# Step notes on a nanobody against an Alveolata GST C-terminal domain-containing protein

Target, a GST C-terminal domain-containing protein from Alveolata: MEIDEVLALSDDLARAWSYPLYIGMKPGNLGHAFASDEDKTAKTKEMREKFLAEEMPKFMGFYTKALEKSGGPFFCGQKVTIADLQILPQLRYYSRGVADFVPANTLEPFPVVTAWIARMLEVPQIKAWYASKQ

Starting nanobody, numbered sequentially along the chain shown: EVQLVESGGGLVQAGGFLRLSCELRGSIFSIYAMAWFRQAPGKEREFVAGMGFGTDYGEFVKGRFTISRDNAKSTVYLQMSSLKPEDTAIYFCARGFLLAEDYIEEFFSYWGRGTQVTVSS

This is the structural model for those sequences.
Amino acid sequence: MEIDEVLALSDDLARAWSYPLYIGMKPGNLGHAFASDEDKTAKTKEMREKFLAEEMPKFMGFYTKALEKSGGPFFCGQKVTIADLQILPQLRYYSRGVADFVPANTLEPFPVVTAWIARMLEVPQIKAWYASKQ
Amino acid sequence: EVQLVESGGGLVQAGGFLRLSCELRGSIFSIYAMAWFRQAPGKEREFVAGMGFGTDYGEFVKGRFTISRDNAKSTVYLQMSSLKPEDTAIYFCARGFLLAEDYIEEFFSYWGRGTQVTVSS
């Protein structure tokens, strides 16, 4: 898969996450107002759980297929490209436990993707960067 | 196609101020981290300011520069004050994914062409 195709896939995932992300955080930006915090929390939960059930497996399937076809350990072959560098923080976000109703183990069912994340974290520049941020 | 268009650079005296603007075209704006980097002649590109879920600043500009965004205009701003000759550089706008803690150059996939800022003594 070409670098631009992989980047477009990453943008599509970000687009799919946008409503579940912002419906509870900035509902007014989406033209929505809640009668109570309880209604807001319930809608946020519904949208994020639906995303995890429907969109996440679909995109992780696309990423798995891209990695399996790449001819190397990274999205576009033997070397790290801008595709890997955009997708790494995108996927680590879902595993950090910072988003309500998104468990820290959300990516556990996707072993090809989690193996790729592990390989990326061992890239010397990336490993050194995260070690410095502790 | 994703495009980043910087503007607002120019010549200014030391102690002065400028506001840089960067419009993101061809992309959803509100879900991405936006950042400013700069490159002085003969030096490596360095982080200036970033805005994702929060804001962060490079050590040398903290307290003098302010990053902000206007989601309705898909635009990020860099308000620069107390400018010094050392701030002379090409200023680049960049887009990355939710990188509130990951403002390294390699994590930004899309870059503008840059806008020149020159601070005279």
């Amino acid at each position: 898969m070409e670098i631009d195709e992989v980047l477009a896939l990453s943008d599509d995932l970000a687009r799919a996450w946008s409503y579940p992300l912002y419906i509870g955080m900035k509902p007014g930006n989406l033209g929505h107002a809640f009668a109570s915090d309880e209604d807001k929390t319930a809608k946020t939960k519904e949208m994020r759980e639906k995303f995890l059930a429907e969109e996440m497996p679909k995109f992780m399937g696309f990423y798995t297929k891209a990695l399996e076809k790449s001819g190397g350990p990274f999205f576009c072959g033997q070397k790290v490209t801008i595709a890997d560098l955009q997708i790494l923080p995108q996927l680590r976000y879902y595993s950090r436990g910072v988003a309500d109703f998104v468990p820290a183990n959300t990516l556990e069912p996707f072993p090809v993707v989690t193996a790729w994340i592990a390989r990326m974290l061992e890239v010397p520049q990336i490993k050194a960067w995260y070690a410095s941020k502790q | 196609e994703v495009q980043l268009v910087e503007s607002g650079g120019g010549l200014v005296q030391a102690g002065g101020f400028l506001r840089l603007s960067c419009e993101l075209r061809g992309s959803i704006f509100s879900i991405y981290a936006m950042a400013w980097f700069r490159q002085a002649p003969g030096k490596e590109r360095e982080f200036v300011a970033g805005m994702g879920f929060g804001t962060d600043y490079g050590e040398f500009v903290k307290g003098r520069f302010t990053i902000s965004r206007d989601n309705a205009k898909s635009t990020v701003y860099l308000q620069m004050s107390s400018l010094k000759p050392e701030d002379t550089a090409i200023y680049f706008c960049a887009r990355g994914f939710l990188l509130a803690e990951d403002y390294i150059e390699e994590f930004f996939s899309y870059w503008g062409r840059g806008t020149q800022v020159t601070v005279s003594s």

The structures and the verdicts below come from computed predictions of the interface, not from measured affinities.

1. Step 1 made one mutation in CDR3, Leu99→Gly. The mutant was expected to be a stronger binder than the starting nanobody, by a plain margin, and became the working design. The starting nanobody had no well-defined predicted pose, so there were no earlier contacts to compare. In the new model, binder Gly99 came only lightly against the target's Arg96. That contact is too slight to explain the gain, although glycine's lack of a side chain may have made the loop easier to place.

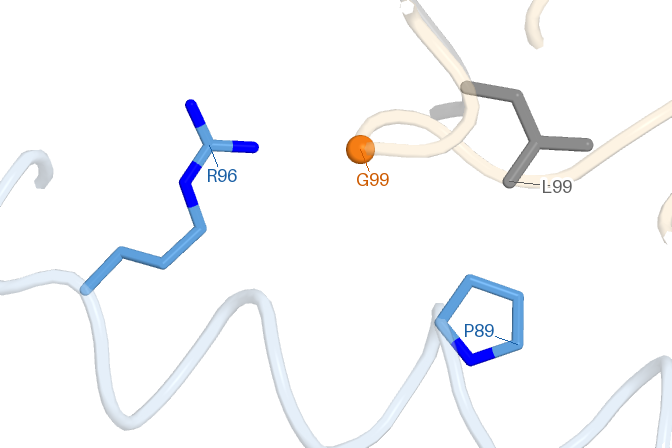
Close-up of Leu99→Gly with the target's Pro89 and Arg96; the old side chain is gray, the new one orange and the target's residues blue. Throughout, dashed lines are the polar contacts of just the one model drawn; some don't hold up in repeat predictions, and the text doesn't count them.

2. Step 2 combined Ile31→Thr in CDR1 with Phe53→Leu and Gly58→Ala in CDR2. Predicted binding was reduced, plainly but not drastically, and the working design stayed as it was. Ile31 had packed against the target's Ala14, Ser18 and Tyr22. Thr31 kept the first two, lost Tyr22, and used its side chain to hydrogen-bond to the backbone of Ala14. Phe53 had rested on the target's Met25 and Tyr93, whereas Leu53 kept only Met25. Residue 58 had no lasting target contact in either form. Less nonpolar surface was buried at positions 31 and 53, which may account for the drop, but the three mutations were not separated.

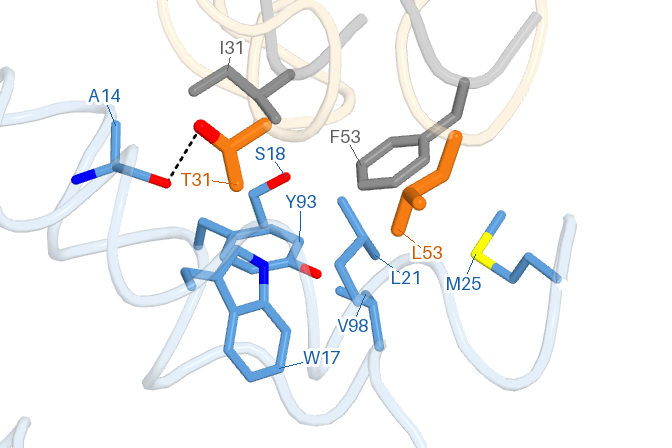
Close-up of Ile31→Thr and Phe53→Leu with the target's Ala14, Trp17, Ser18, Leu21, Met25, Tyr93 and Val98.

3. Step 3 combined Phe53→Leu and Gly58→Ala in CDR2 with Ala100→Leu in CDR3. The set was predicted to boost binding by a large margin, and all three mutations were carried forward. Leu53 gave up the target's Tyr93 but packed on Leu21 and Met25. Ala58 again touched nothing steadily. Ala100 had made no lasting contact, while Leu100 lay against the target's Pro89. Nearby, binder Phe97 moved off Ala14 and Gln86 and onto Pro89 and Tyr93, Glu101 came to rest on Arg96, and Phe107 let go of Leu88. Leu100's larger nonpolar side chain plausibly helped, though the gain belongs to the set as a whole.

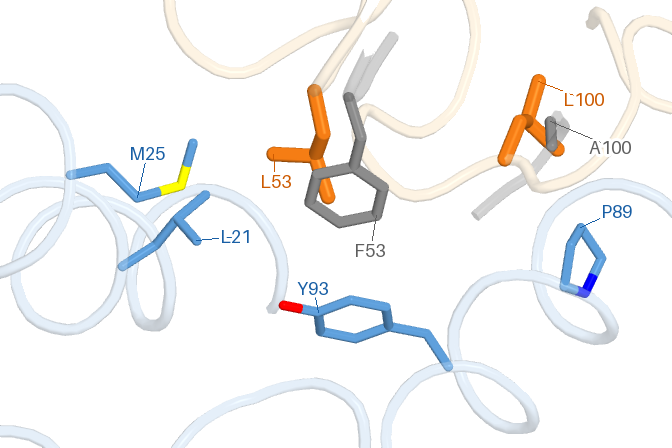
Close-up of Phe53→Leu and Ala100→Leu with the target's Leu21, Met25, Pro89 and Tyr93.

4. Step 4 tested Phe97→Leu in CDR3 by itself. It was strongly disfavored by the calculation, and Phe97 was retained. In the working design, Phe97 packed against the target's Pro89, Gln90 and Tyr93. Leu97 kept Gln90, picked up Gln86, and lost both Pro89 and Tyr93. The likely reason is that leucine lacks the broad aromatic face that phenylalanine offered to the proline and the tyrosine.

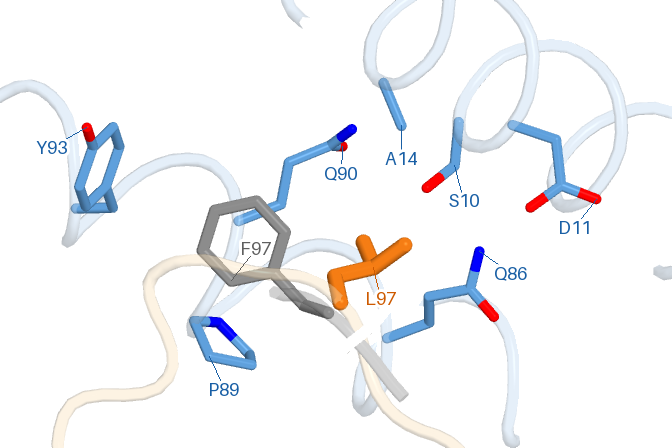
Close-up of Phe97→Leu with the target's Ser10, Asp11, Ala14, Gln86, Pro89, Gln90 and Tyr93.

5. Step 5 brought together Ser30→Gly and Tyr32→Phe in CDR1 and Leu53→Thr in CDR2. The triple mutant was expected to be a much weaker binder, so none of the three was kept. Residue 30 held its backbone hydrogen bond to the target's Tyr22 as either serine or glycine. Tyr32 had hydrogen-bonded to Asp11 and packed on Ala14; Phe32 kept only the packing, as expected of a side chain without a hydroxyl. Thr53 still met Met25 but no longer Leu21. Binder Phe97 also slipped from Pro89 and Tyr93 to Ala14 and Gln86, and Phe107 gained Leu88. Which mutation did the most harm cannot be told.

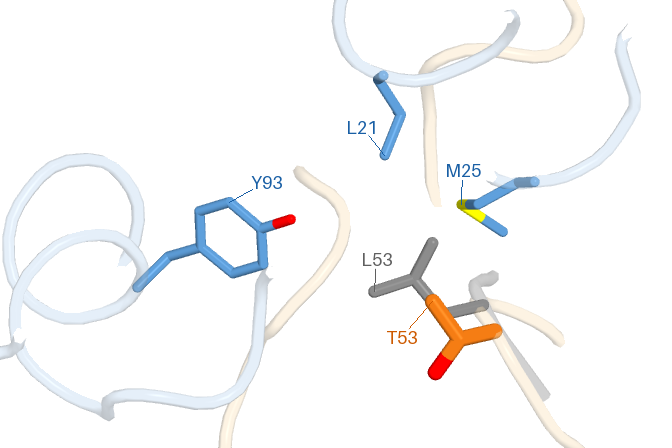
Close-up of Leu53→Thr with the target's Leu21, Met25 and Tyr93.

6. Step 6 joined three CDR3 mutations, Leu98→Phe, Leu100→His and Asp102→Ala. Together they were predicted to diminish binding severely, and the working design was left alone. The nanobody also took up a different pose. Residue 98 went from the target's Leu21 and Tyr22 as leucine to Trp17, Gln90 and Tyr93 as phenylalanine. Residue 100 exchanged Pro89 for Met25 on becoming histidine, and Ala102 packed on Tyr93 where Asp102 had touched nothing steadily. Because the whole binder moved, these contacts cannot show what any one substitution did.

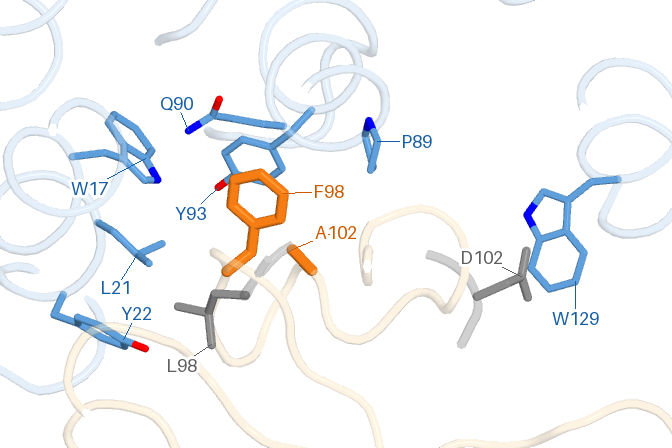
Close-up of Leu98→Phe and Asp102→Ala with the target's Trp17, Leu21, Tyr22, Pro89, Gln90, Tyr93 and Trp129.

7. Step 7 put Ser30→Gln in CDR1 together with Ile104→Lys and Tyr110→Phe in CDR3. The combination was expected to hurt badly, and it was dropped. Yet the modelled contacts hardly changed. Residue 30 kept its backbone hydrogen bond to the target's Tyr22, residue 104 still packed on Trp129, and residue 110 still grazed Leu7, Asp11 and Gln86. Binder Glu101 even gained a salt bridge with Arg92. The contacts do not explain the large loss.

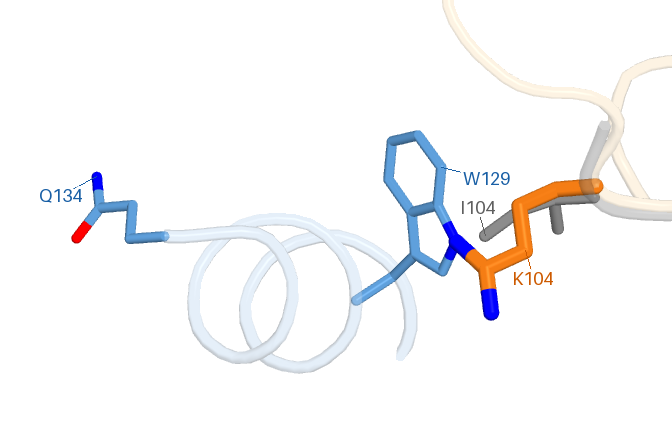
Close-up of Ile104→Lys with the target's Trp129 and Gln134.

8. Step 8 changed only Gly99→Val in CDR3. Predicted binding was greatly reduced, and glycine stayed in place. Gly99 had made a backbone hydrogen bond to the target's Arg96. Val99 lost it and packed on Tyr93 instead. Phe97, two residues away in the binder, gave up Pro89 and Tyr93 for Gln86, while Glu101 formed a salt bridge with Arg92. The added bulk at position 99 probably disturbed the loop, and the new contacts did not make up for it.

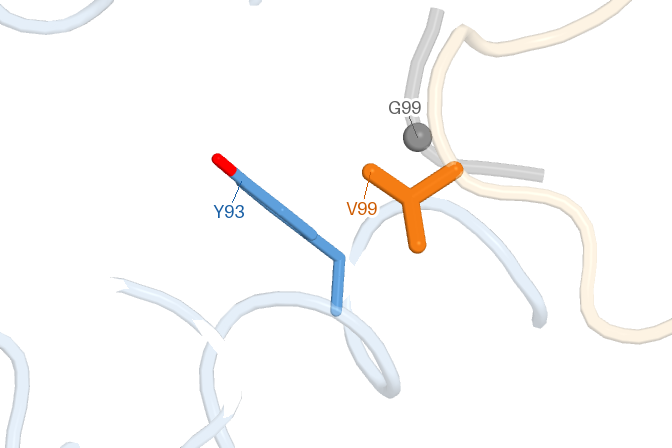
Close-up of Gly99→Val with the target's Tyr93.

9. Step 9 paired Ile31→Leu in CDR1 with Leu98→Ala and Leu100→Ala in CDR3. The calculation disfavored this set heavily, and the working design stood. Residue 31 packed on the target's Ala14, Arg15 and Ser18 in both forms. Ala98 lost Leu21 and Tyr22 and only skimmed Pro89; Ala100 lost its packing on Pro89 and only skimmed Arg96. Elsewhere, Tyr32 came away from Ala14 and the Gly99 backbone hydrogen bond to Arg96 disappeared. Ser30 packing on Tyr22, Leu53 packing on Tyr93 and an Asp102 hydrogen bond to Tyr130 were new. The two shortened CDR3 side chains offer less nonpolar surface, a probable but unisolated cause.

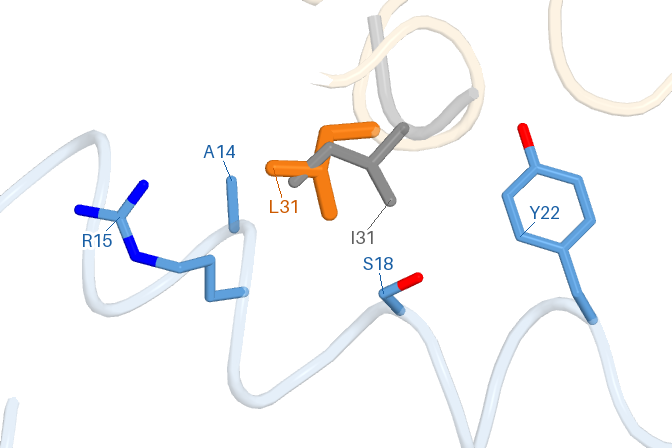
Close-up of Ile31→Leu with the target's Ala14, Arg15, Ser18 and Tyr22.

10. Step 10 made Leu100→Ala, Glu101→Asp and Phe107→Leu, all in CDR3. The result was expected to be a far weaker binder, and nothing was carried forward. In the working design, Leu100 packed on the target's Pro89, Glu101 on Arg96, and Phe107 on Leu85, Pro89, Trp129 and Tyr130. The mutant had no pose clear enough to read contacts from. All three replacements are smaller, which may have weakened the packing, but their separate effects are unknown.

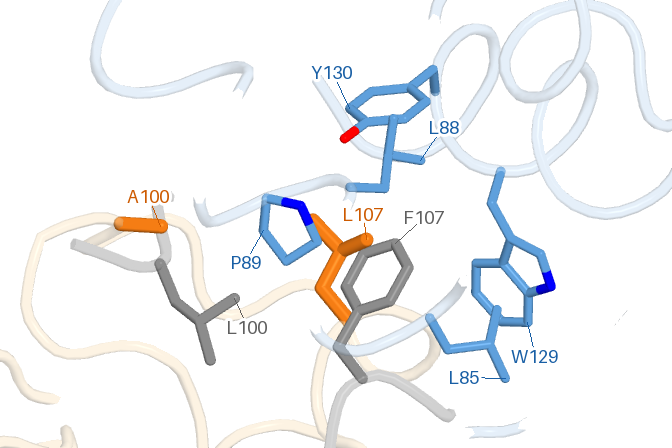
Close-up of Phe107→Leu and Leu100→Ala with the target's Leu85, Leu88, Pro89, Trp129 and Tyr130.

11. Step 11 combined Ser30→Asp and Tyr32→Glu in CDR1 with Ile104→Asn in CDR3. Predicted binding fell sharply, and the mutations were discarded. Before the change, Ser30 made its backbone hydrogen bond to the target's Tyr22, Tyr32 hydrogen-bonded to Asp11 and packed on Ala14, and Ile104 packed on Trp129. Afterward the model gave no dependable placement. Glu32 would bring a negative charge toward the like-charged Asp11, a plausible contributor.

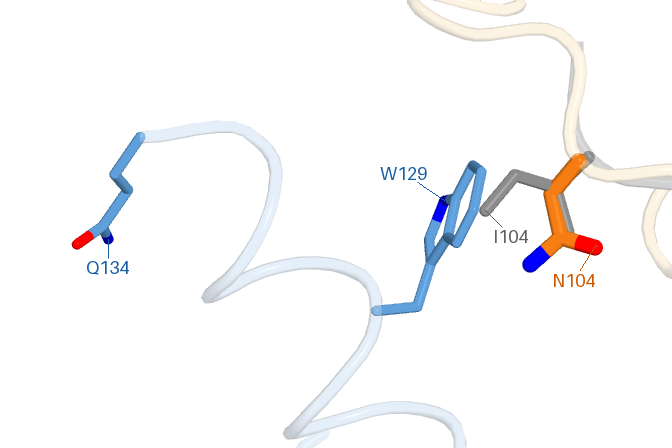
Close-up of Ile104→Asn with the target's Trp129 and Gln134.

12. Step 12 joined Tyr32→Phe in CDR1 to Phe97→Thr and Glu101→Gly in CDR3. The trio was predicted to diminish binding by a wide margin, and the working design was unchanged. Phe32 packed on the target's Asp11 and Ala14 but lost the hydrogen bond to Asp11. Thr97 hydrogen-bonded through its side chain to the backbone of Gln86 and packed on Gln86 and Gln90, giving up Pro89 and Tyr93. Gly101 left Arg96 and merely brushed Lys133. Leu53 also lost Met25, and Gly99 lost its backbone hydrogen bond to Arg96. Loss of the aromatic ring at position 97 probably contributed, alongside the other changes.

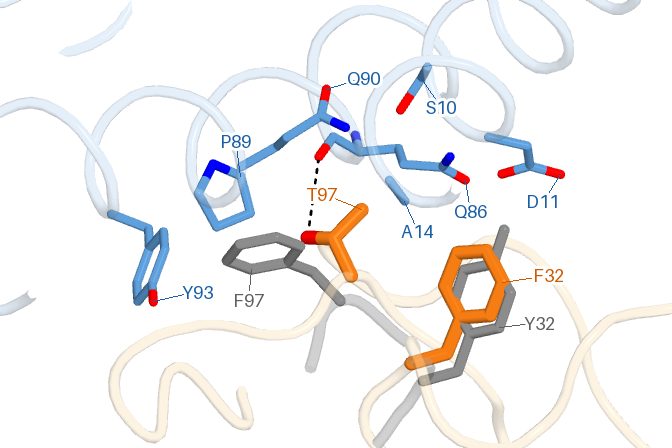
Close-up of Phe97→Thr and Tyr32→Phe with the target's Ser10, Asp11, Ala14, Gln86, Pro89, Gln90 and Tyr93.

13. Step 13 made the single CDR3 mutation Asp102→Gln. It was expected to help, by a plain margin, and Gln102 entered the working design. Asp102 had held no steady target contact. The side chain of Gln102 hydrogen-bonded to the backbone of the target's Trp129 and packed on Tyr130 and Lys133. Glu101 gained a salt bridge with Arg92, while Leu98 lost its packing on Tyr22. Glutamine's longer, uncharged polar side chain seems to suit this spot.

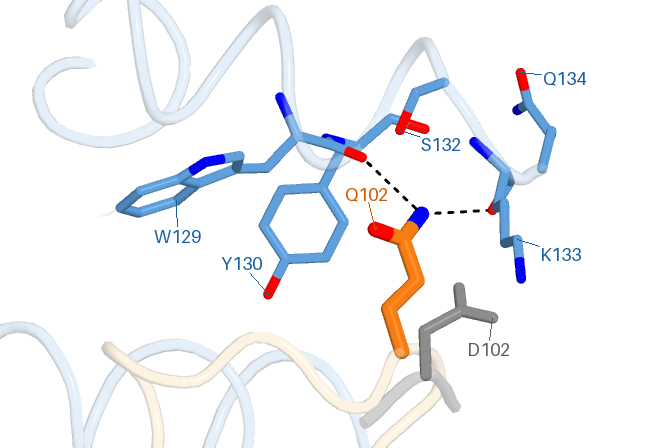
Close-up of Asp102→Gln with the target's Trp129, Tyr130, Ser132, Lys133 and Gln134.

14. Step 14 combined Glu101→Asp, Phe107→Leu and Phe108→Met in CDR3. The calculation strongly disfavored the set, and it was not adopted. Glu101 had formed salt bridges with the target's Arg92 and Arg96; Asp101 kept only packing on Arg96, consistent with its shorter side chain. Leu107 held Leu85 and Tyr130 and gained Pro89, but lost Trp129. Residue 108 went from a faint touch on Ile82 to no steady contact. New packing of Leu53 on Leu21 and Leu98 on Tyr22 did not offset the predicted loss, whose sources remain unseparated.

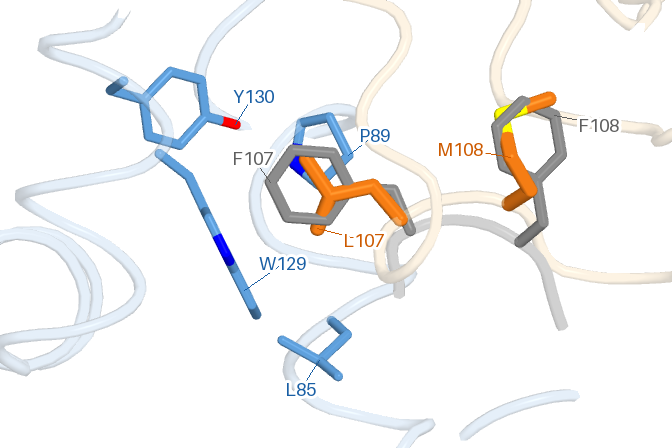
Close-up of Phe107→Leu and Phe108→Met with the target's Leu85, Pro89, Trp129 and Tyr130.

15. Step 15 put Ser30→Glu in CDR1 with Gln102→Asp and Phe108→Met in CDR3. This mutant was expected to be a much weaker binder, and the working design was kept. Glu30 preserved the backbone hydrogen bond to the target's Tyr22 and also packed on that residue. Asp102 gained a salt bridge with Lys133 and packed on Trp129, but lost the hydrogen bond to Trp129's backbone and the packing on Tyr130. Met108 lost the light touch on Ile82, and Ser109 also came away from Ile82. Evidently the new salt bridge was not enough in the prediction, though no single mutation can be blamed.

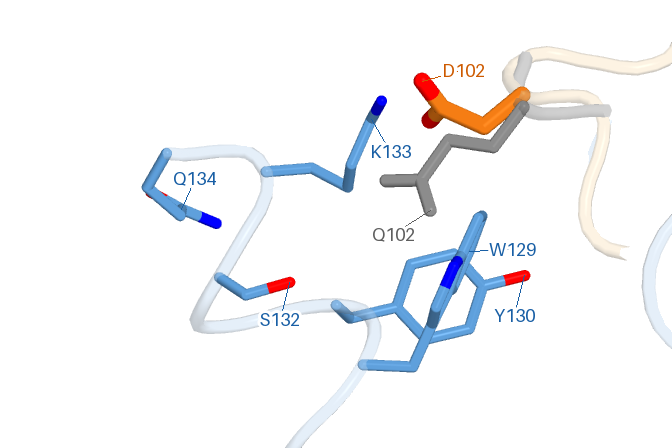
Close-up of Gln102→Asp with the target's Trp129, Tyr130, Ser132, Lys133 and Gln134.

16. Step 16 returned to position 99 in CDR3 with Gly99→Arg alone. Predicted binding dropped by a large margin, and glycine was retained. Gly99 had made its backbone hydrogen bond to the target's Arg96; the arginine mutant had no clear pose, so its own contacts are unknown. A long, charged side chain was probably too bulky for this place in the loop.

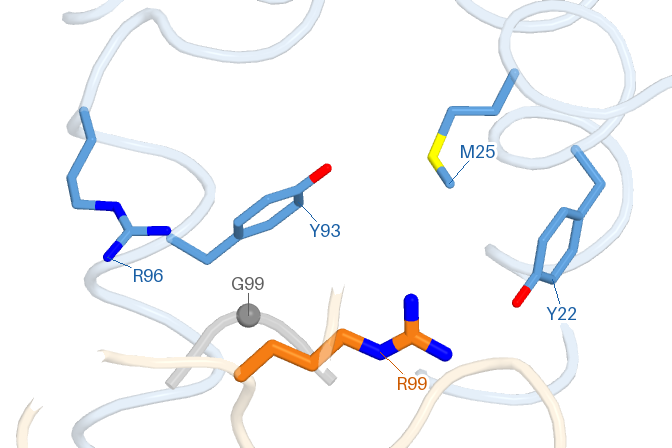
Close-up of Gly99→Arg, with the variant laid onto the earlier design's pose, and the target's Tyr22, Met25, Tyr93 and Arg96.

The best design overall was the one reached at step 13, carrying Phe53→Leu, Gly58→Ala, Leu99→Gly, Ala100→Leu and Asp102→Gln. It was predicted to bind far better than the starting nanobody, with a well-defined interface.

Final nanobody: EVQLVESGGGLVQAGGFLRLSCELRGSIFSIYAMAWFRQAPGKEREFVAGMGLGTDYAEFVKGRFTISRDNAKSTVYLQMSSLKPEDTAIYFCARGFLGLEQYIEEFFSYWGRGTQVTVSS

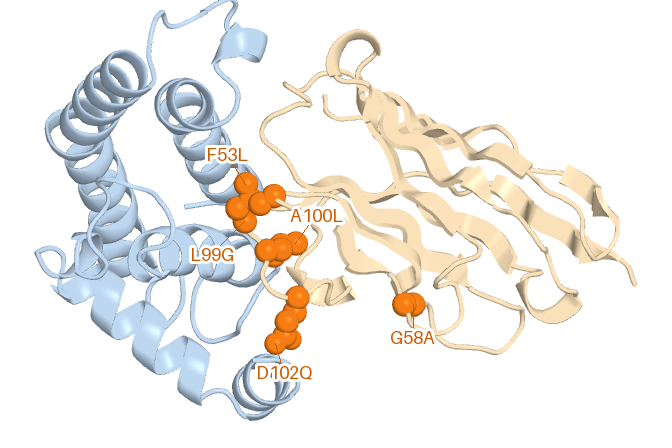
The whole final complex, with the target pale blue, the binder pale orange and the side chains that differ from the start shown as orange spheres.

What this target wants, according to the predictions, is a mostly nonpolar CDR3 surface with a few well-placed polar groups. The clearest preferences come from mutations tested alone: an aromatic Phe97 against the target's Pro89, Gln90 and Tyr93; a glycine at 99, where valine and arginine both fared much worse; and Gln102 at Trp129, Tyr130 and Lys133.

Other preferences are less certain because the mutations came in groups. The predictions favor keeping leucine at 100 against Pro89, Glu101 for its salt bridges with Arg92 and Arg96, and Phe107 against Leu85, Trp129 and Tyr130. Ile104 also sits on Trp129, and sets that replaced it with lysine or asparagine did poorly. In CDR1, Ile31 covers Ala14, Arg15 and Ser18, while Tyr32 reaches Asp11 with a hydrogen bond that phenylalanine cannot make. Residue 30 bonds through its backbone, so its best side chain remains open. In CDR2, Leu53 rests on Met25, and it appeared in both a weaker and a stronger set, so its own effect is unsettled. The predictions advise against bulk at 99, loss of the ring at 97, and trading several contact residues at once for smaller or charged ones.